Target, an acyl carrier protein from Eubacteriales: MVFEKIVKIVGEQLGVDDLTTIKKETSLMNDLEADSLDAVEIIMAIEDEFGVEIPDDEAENFKNIGNIVTFVEKNL

Starting binder, an antibody Fv: VH: QVQLQQPGAELVKPGASVKMSCKASGYISSYSLMTWVKQRPGQGLEWIGDILLKNGDTNYNEKFKSKATLTVDTSSSTAYMQLRSLTSEDSAVYYCARGYRYGGYFVINMAYWGQGTSVTVSS VL: DIVLTQSPVSLAVSLGQRATISCRASESVEYDGIKFMYWYQQKPGQAPKLLIFRASRLASGIPARFSGSGSRTDFTLTIHPVEADDVATYYCQQGVRYPLTFGGGTKLEIK

Here is the predicted structure of the unmutated complex.
Amino acid sequence: MVFEKIVKIVGEQLGVDDLTTIKKETSLMNDLEADSLDAVEIIMAIEDEFGVEIPDDEAENFKNIGNIVTFVEKNL
Amino acid sequence: QVQLQQPGAELVKPGASVKMSCKASGYISSYSLMTWVKQRPGQGLEWIGDILLKNGDTNYNEKFKSKATLTVDTSSSTAYMQLRSLTSEDSAVYYCARGYRYGGYFVINMAYWGQGTSVTVSS
Amino acid sequence: DIVLTQSPVSLAVSLGQRATISCRASESVEYDGIKFMYWYQQKPGQAPKLLIFRASRLASGIPARFSGSGSRTDFTLTIHPVEADDVATYYCQQGVRYPLTFGGGTKLEIK
């Protein structure tokens, strides 16, 4: 549930055609070529979807999609 | 999913003031930049200004600095715009929209809009 | 202030055809490789709806028949194929510098 919703958000924000290529180990910047503005926009869309605020210092520590999923699950 | 709730209509007299609200329903980040846009009947969109929910920092279009005052109530996630010294030129629909400030002064992510408040200034 | 000039002011397009709307900025709307150009659709009696952000990226829920392109000062919104539901006014908007400014709008009709 959380993973699938996050993958959908990421794919929409970055224009990814095939969402099945996005895995928990996928890195926004290294694998999907997101820039820092992309990351901000994705984090805000995730916050809006789940009603969870993600502080900047937490967001800076995320290395992959799985990290984001874990944070959201813990803060629901 | 945030929804921005605005009152539908305000009928006011020339020279008076009107204060309208934009209330977030559901989650809204404290870093949200509440943006106000004017649209006269049959006309385009005109940016009035914005206000940061977290601390009330404002930016105004110079054209509207003497006309509009933007405020926030952070406890209720409600932004307000007061229009003063109303004339027929102020008859318009006024939208609020949630944006975000990037890099200090760029504005992004204006994906959520209220349905607008229609202000009619009657002689 | 950055002036955005849209052309045409209005156009009529047959169902299934391509609509092309231009937005020209008086100064570049790019900073650090980022294009702060946005497109909105507004139907009568409704709030504007975000279609395109960062010049070329589709907003959530927007069909792929909408597309955006361009750089620096010259930007284009394309609708292909045009459907009846696309009857609306379209606005470009820059977010690179205060005051935020919108284009004058382009009215799309079905002929």

Binder residues carry the prefix HC (heavy chain) or LC (light chain), and unprefixed residues belong to the target. Numbering runs sequentially along each chain and follows no antibody scheme. All structures are computed models, and all binding outcomes are predictions drawn from them, not measurements.

The site is largely helical, with a hydrophobic patch of Leu37, Val40 and Met44 set among acidic residues. In the starting design, HC Tyr100, HC Tyr102 and HC Ile108 of CDR-H3 cover this patch, together with LC Ile34 of CDR-L1. From CDR-L2, LC Arg54 forms salt bridges with Asp35 and Asp38, LC Arg57 pairs with Asp38, and LC Ser60 hydrogen-bonds to Glu12. The framework residue LC Phe53 lies against Gln13 and Glu41. HC Arg98 of CDR-H3 pairs with Asp48, while HC Tyr27 of CDR-H1 rests on Glu47 and the loop from Gly51 to Glu53. Each step modifies the best design so far, the incumbent, and is compared with it.

Step 1 combines HC Tyr100Asp, HC Tyr102Phe and LC Ile34Phe. The predicted effect is to reduce binding greatly, and the starting design stays. Originally, HC Tyr100 covers Val40 and Met44, HC Tyr102 contacts Leu37 and Val40 and hydrogen-bonds to Ser36, and LC Ile34 meets Leu37. The variant cannot be placed reliably, so its contacts are unknown. A carboxylate plausibly suits neither the hydrophobic patch nor its acidic surroundings.

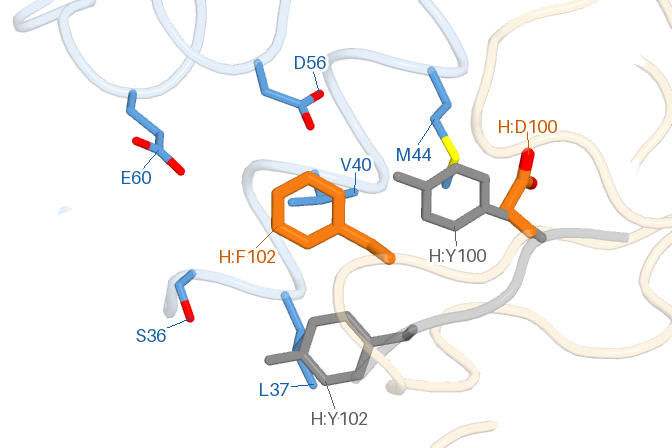
HC Tyr102Phe and HC Tyr100Asp near Ser36, Leu37, Val40 and Met44, with old side chains in gray, new ones in orange and target residues in blue. Here and below, any dashes link polar atoms that lie close in one sampled model; the text goes by what most predictions agree on, which may be fewer bonds.

Step 2 combines HC Tyr100Asn, HC Asn109Arg and LC Gly95Ala. The computed verdict is an improved binder, and all three substitutions are carried forward. HC Asn109 only grazes Met44, whereas the arginine reaches from CDR-H3 to hydrogen-bond with Gln13 and form a salt bridge with Glu41. HC Asn100 keeps contact with Met44 but gives up Val40, and LC position 95 in CDR-L3 makes no lasting contact in either form. Elsewhere, HC Tyr31 engages Met44 and Glu47, while the hydrogen bonds to Ser36 and Glu53 disappear. Added positive charge may help on this acidic surface, but no substitution can be credited individually.

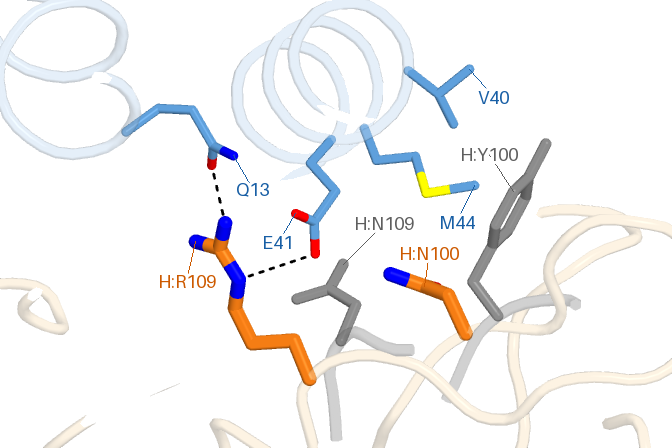
HC Tyr100Asn and HC Asn109Arg with Gln13, Val40, Glu41 and Met44.

Step 3 combines HC Asn100Ser, LC Arg54Lys and LC Ser60Gly. The prediction flags a loss of affinity, and the incumbent stays. HC Ser100 still meets Met44. LC Lys54 retains the salt bridges to Asp35 and Asp38 but lacks the arginine's packing against Leu37, and LC Gly60 has no hydroxyl to offer Glu12. The binder also shifts on the target, so preserving these charge pairs appears insufficient to preserve the fit.

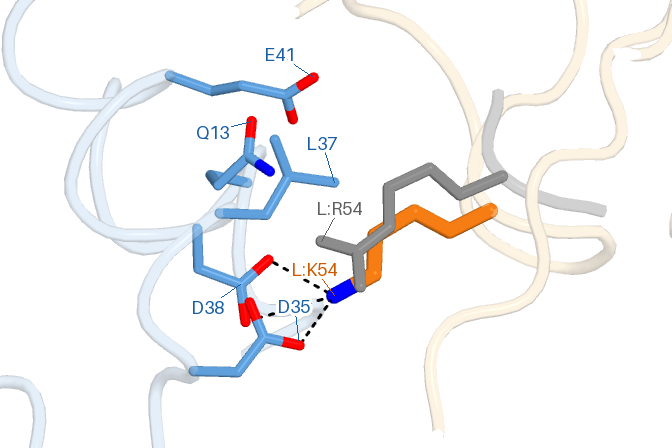
LC Arg54Lys with Asp35, Leu37 and Asp38.

Step 4 combines HC Arg109Lys, LC Ile34Tyr and LC Ser60Asn. This form is predicted to grip the target less tightly and is set aside. HC Lys109 loses the Glu41 salt bridge and only brushes Gln13, while LC Asn60 touches Glu12 without the serine's hydrogen bond. The larger LC Tyr34 keeps Leu37, adds a hydrogen bond to its backbone and reaches Asp35. These gains apparently fail to offset the other changes.

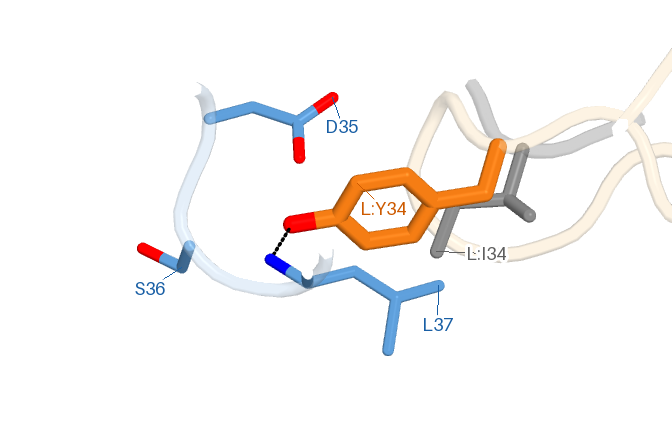
LC Ile34Tyr beside Asp35, Ser36 and Leu37.

Step 5 combines HC Phe106Gly, HC Arg109Asn and LC Lys35Ser. In the model this does essentially nothing to binding, and the incumbent stays. Neither HC position 106 nor LC position 35 holds a stable contact before or after. HC Asn109 gives up the arginine's bonds to Gln13 and Glu41, and the salt bridge from HC Arg98 to Asp48 also lapses. New packing of HC Tyr105 and LC Phe36 against Leu37, and of HC Tyr102 against Met44, may compensate.

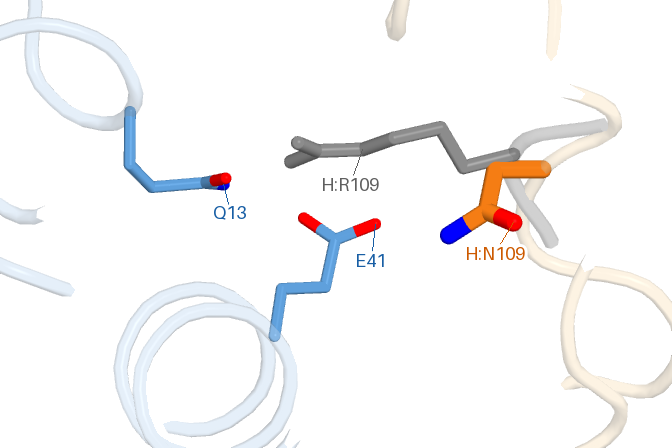
HC Arg109Asn with Gln13 and Glu41.

Step 6 makes HC Arg109Lys alone. The computed verdict is an equivalent binder, and the arginine is retained. Lysine keeps the hydrogen bond to Gln13 but not the salt bridge to Glu41, which therefore seems dispensable. The result also suggests that the decline in step 4 involves the LC substitutions.

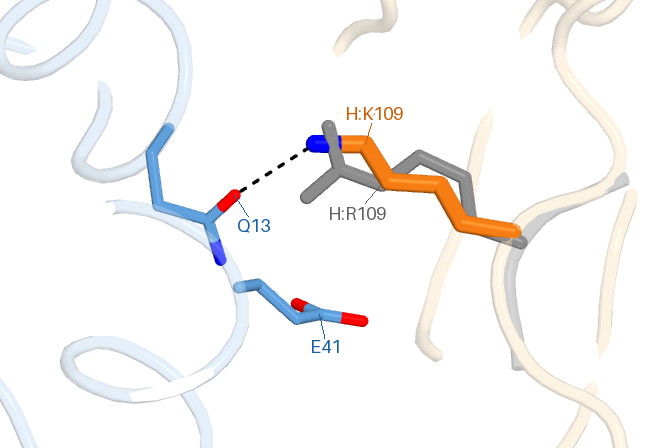
HC Arg109Lys with Gln13 and Glu41.

Step 7 combines HC Tyr27Trp, LC Phe53Ile and LC Ser60Arg. The prediction flags a large loss of affinity, and none is kept. The replaced residues contact Glu47 and the adjoining loop, Gln13, and Glu12, respectively. Changing side-chain size and shape at such separate points could disturb the fit, but the model offers no dependable arrangement from which to tell.

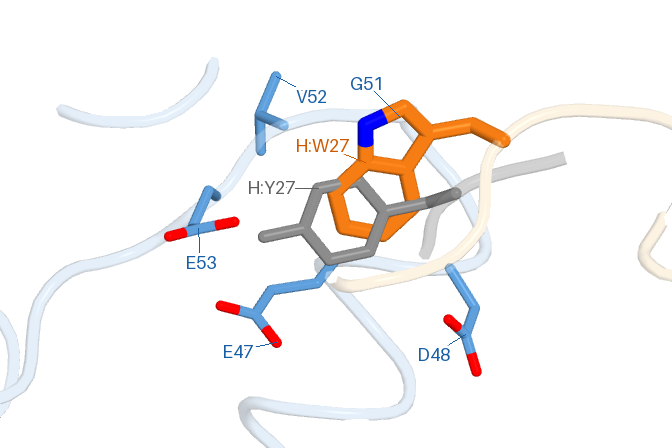
HC Tyr27Trp with Glu47, Asp48, Gly51, Val52 and Glu53.

Step 8 makes LC Phe53Tyr alone. This form is expected to hold the target far less tightly and is discarded. The phenylalanine lies against Gln13, whereas the variant has no well-defined binding position. Since the only addition is a hydroxyl, the ring may occupy a space with little room for an extra polar group.

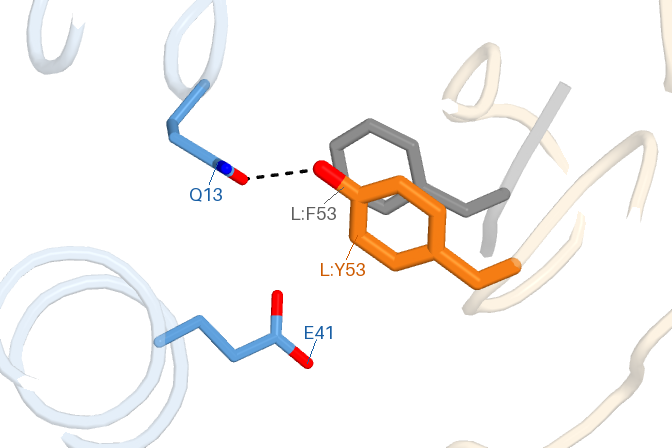
LC Phe53Tyr beside Gln13 and Glu41.

Step 9 combines HC Tyr31Phe, HC Arg98Tyr and LC Ser60His. The modeled effect is a sharp reduction in binding, and the incumbent stays. The substitutions remove the hydroxyl of a tyrosine that hydrogen-bonds to Glu47, the charge that pairs with Asp48, and the serine that bonds to Glu12. No trustworthy complex emerges, but the loss of partners for these carboxylates is a plausible cause.

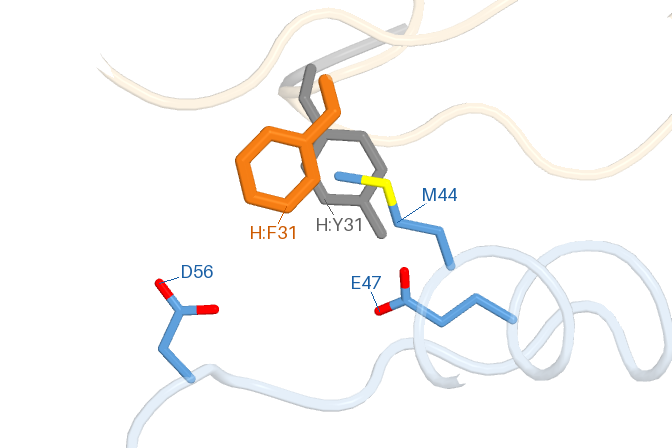
HC Tyr31Phe, overlaid on the incumbent's pose, with Met44, Glu47 and Asp56.

Step 10 combines HC Ile28Thr, HC Tyr105Phe and LC Phe53Tyr. The computed verdict is a severely impaired binder, which is not retained. Of the replaced residues, only LC Phe53 has a persistent contact, with Gln13, and the variant's placement is uncertain. Step 8 indicates that LC Phe53Tyr could account for the result by itself.

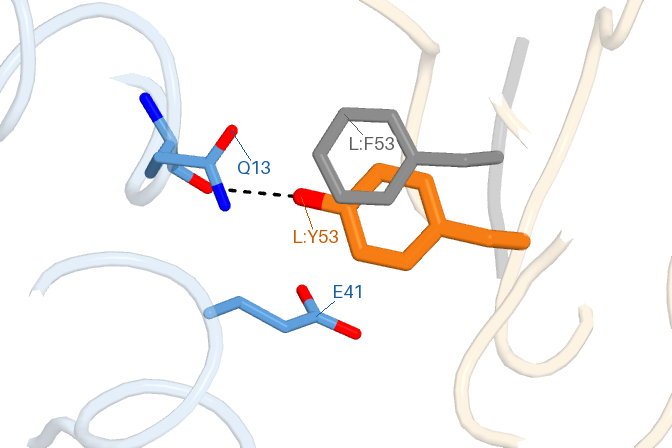
LC Phe53Tyr with Gln13 and Glu41.

Step 11 makes HC Tyr31Thr alone, in CDR-H1. The prediction flags a gain in affinity, and the variant becomes the incumbent. The tyrosine packs against Met44 and hydrogen-bonds to Glu47, while the threonine merely skims Met44, so local contacts do not explain the gain. However, HC Arg109 trades its polar bonds to Gln13 and Glu41 for packing along Glu41, Met44 and Ala45, and in this design it pairs with Asp48. The smaller side chain may allow CDR-H3 to settle better against the helix.

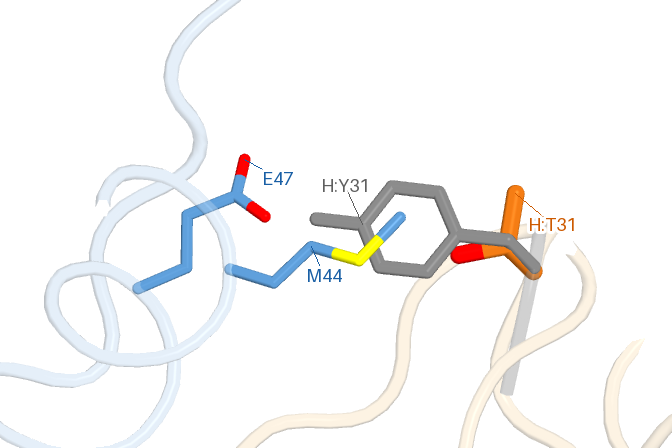
HC Tyr31Thr with Met44 and Glu47.

Step 12 combines HC Asn100Glu, HC Tyr102Leu and HC Tyr112Lys, all in CDR-H3. This form is predicted to bind much more weakly and is set aside. In the incumbent, HC Asn100 meets Met44, HC Tyr102 covers Leu37 and Val40, and HC Tyr112 scarcely reaches Asp48. The new contacts cannot be assigned with confidence. As in step 1, an acid at HC position 100 may be repelled by the target, although neither step isolates it.

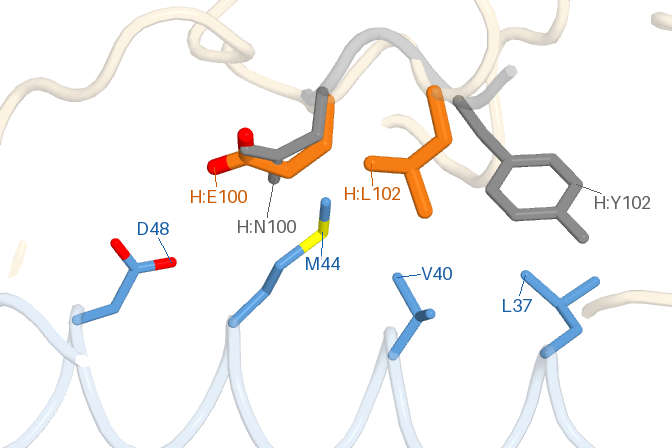
HC Tyr102Leu and HC Asn100Glu, overlaid on the incumbent's pose, with Leu37, Val40, Met44 and Asp48.

Step 13 combines HC Arg98Ile, HC Tyr102Phe and LC Ile34Phe. The predicted effect is to weaken binding greatly, and the incumbent stays. HC Phe102 still covers Leu37 and Val40, and LC Phe34 keeps Leu37 while adding Asp35. HC Ile98, however, cannot pair with Asp48. HC Val2 also leaves Asp48, and HC Arg109 returns from Met44 and Ala45 to its earlier polar bonds. With both phenylalanines still packed, the missing arginine is the likelier cause.

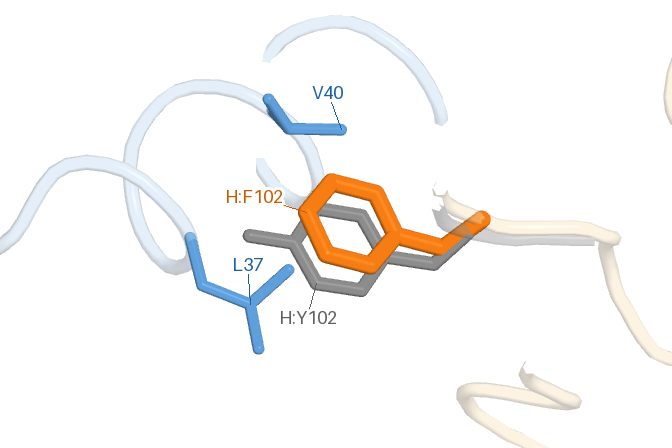
HC Tyr102Phe with Leu37 and Val40.

Step 14 combines HC Ile108Leu, LC Phe53Leu and LC Leu58Asn. The modeled verdict is a much poorer binder, and none is carried forward. Beforehand, HC Ile108 rests on Glu41 and Met44, LC Phe53 meets Gln13, and LC Leu58 has only a glancing contact with Glu12. The variant yields no reliable geometry. Loss of the aromatic ring or altered branching against the helix could each contribute.

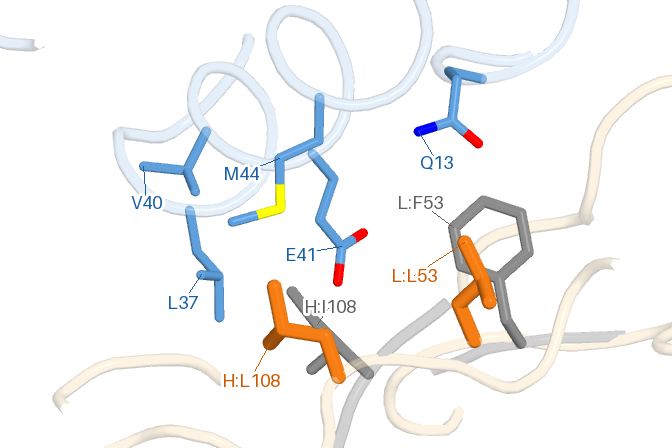
HC Ile108Leu and LC Phe53Leu with Gln13, Leu37, Val40, Glu41 and Met44.

Step 15 makes HC Arg98Gln alone. The prediction flags a large drop in affinity, and the arginine stays. Neutral glutamine forms no lasting contact in place of the Asp48 salt bridge. As in step 13, HC Val2 leaves Asp48 and HC Arg109 withdraws from Met44 and Ala45. Because the bridge lapses without net cost in step 5, where HC Arg98 is still present, this arginine may also matter for its overall charge or for organizing its neighbors.

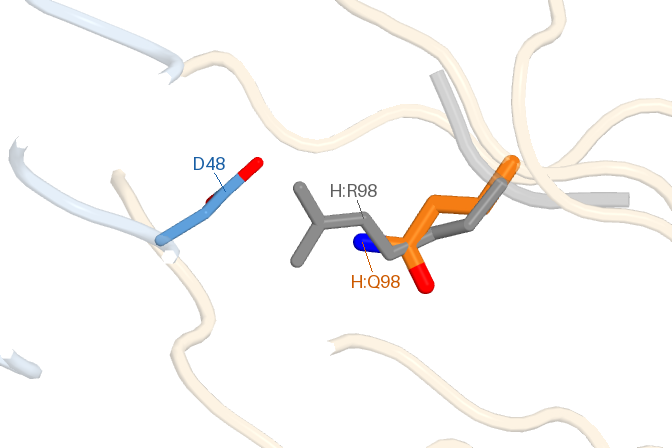
HC Arg98Gln beside Asp48.

Step 16 combines HC Arg98Lys, LC Phe53Gln and LC Ser60Arg. This form is expected to grip far less tightly and is discarded. HC Lys98 preserves the Asp48 salt bridge, LC Gln53 replaces packing against Gln13 with a hydrogen bond, and LC Arg60 turns the hydrogen bond to Glu12 into a salt bridge. These contacts look favorable and do not explain the result.

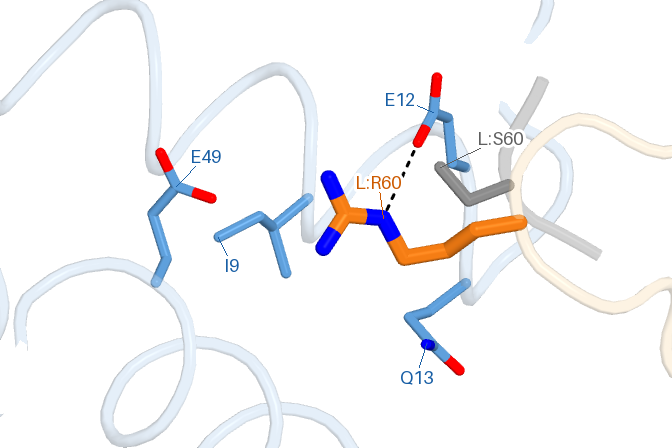
LC Ser60Arg with Ile9, Glu12, Gln13 and Glu49.

Step 17 combines HC Tyr102Phe, HC Tyr112Thr and LC Arg57Ser. The computed effect is a steep reduction in binding, and the incumbent stays. The original residues cover Leu37 and Val40, lightly touch Asp48, and pair with Asp38, respectively, while the variant's position is unresolved. Phenylalanine preserves the packing in step 13, so losing a positive partner for Asp38 is a reasonable but unproven explanation.

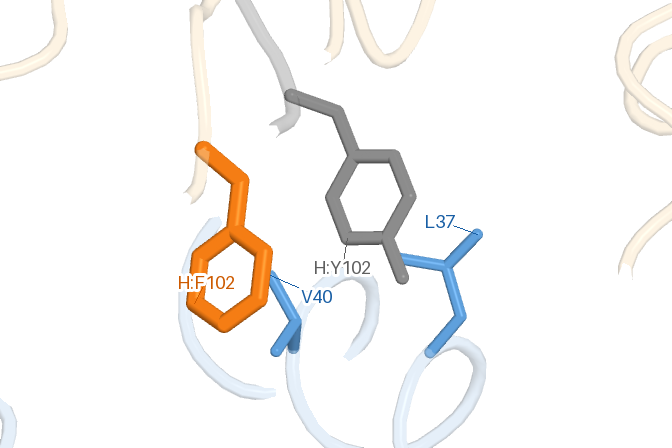
HC Tyr102Phe beside Leu37 and Val40.

The best design overall is that of step 11, which carries HC Tyr31Thr, HC Tyr100Asn, HC Asn109Arg and LC Gly95Ala. It is predicted to bind far better than the starting design, and its interface is modeled with moderate confidence.

Final sequences: VH: QVQLQQPGAELVKPGASVKMSCKASGYISSTSLMTWVKQRPGQGLEWIGDILLKNGDTNYNEKFKSKATLTVDTSSSTAYMQLRSLTSEDSAVYYCARGNRYGGYFVIRMAYWGQGTSVTVSS VL: DIVLTQSPVSLAVSLGQRATISCRASESVEYDGIKFMYWYQQKPGQAPKLLIFRASRLASGIPARFSGSGSRTDFTLTIHPVEADDVATYYCQQAVRYPLTFGGGTKLEIK

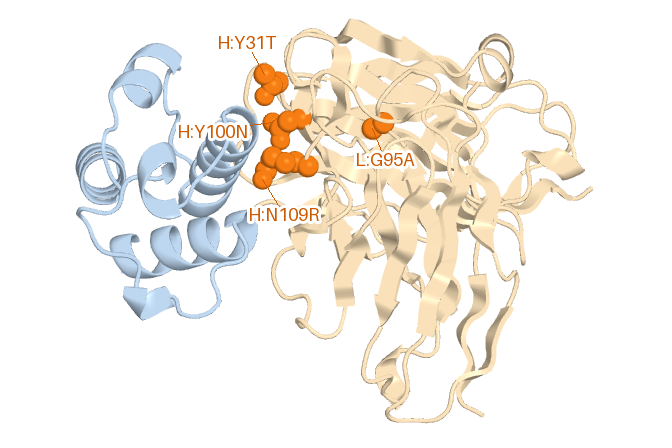
The whole final complex, with the target in pale blue, the binder in pale orange and side chains that differ from the start as orange spheres.

The predictions favor a binder that covers the hydrophobic patch and meets the surrounding carboxylates with arginines. HC Tyr102 and LC Ile34 supply nonpolar surface at Leu37, the tyrosine also covering Val40, while HC Asn100, HC Ile108 and HC Arg109 gather around Met44. HC Arg98 and HC Arg109 pair with Asp48, and LC Arg54 and LC Arg57 serve the region of Asp35 and Asp38. The ring of HC Tyr27 lies on the target loop, and the small LC Ser60 bonds to Glu12. Single substitutions give the clearest support for arginine at HC position 98, phenylalanine at LC position 53 and threonine over tyrosine at HC position 31. HC position 109 is more tolerant, at least before HC Tyr31Thr is introduced.

The predictions disfavor neutralizing HC Arg98 or adding a hydroxyl to LC Phe53. Acids at HC position 100 and replacements of HC Tyr102, LC Ile34, LC Ser60 or the CDR-L2 arginines also accompany weaker predicted binding, although they are tested only in combination. Extra positive charge or additional contacts do not by themselves ensure a better predicted binder.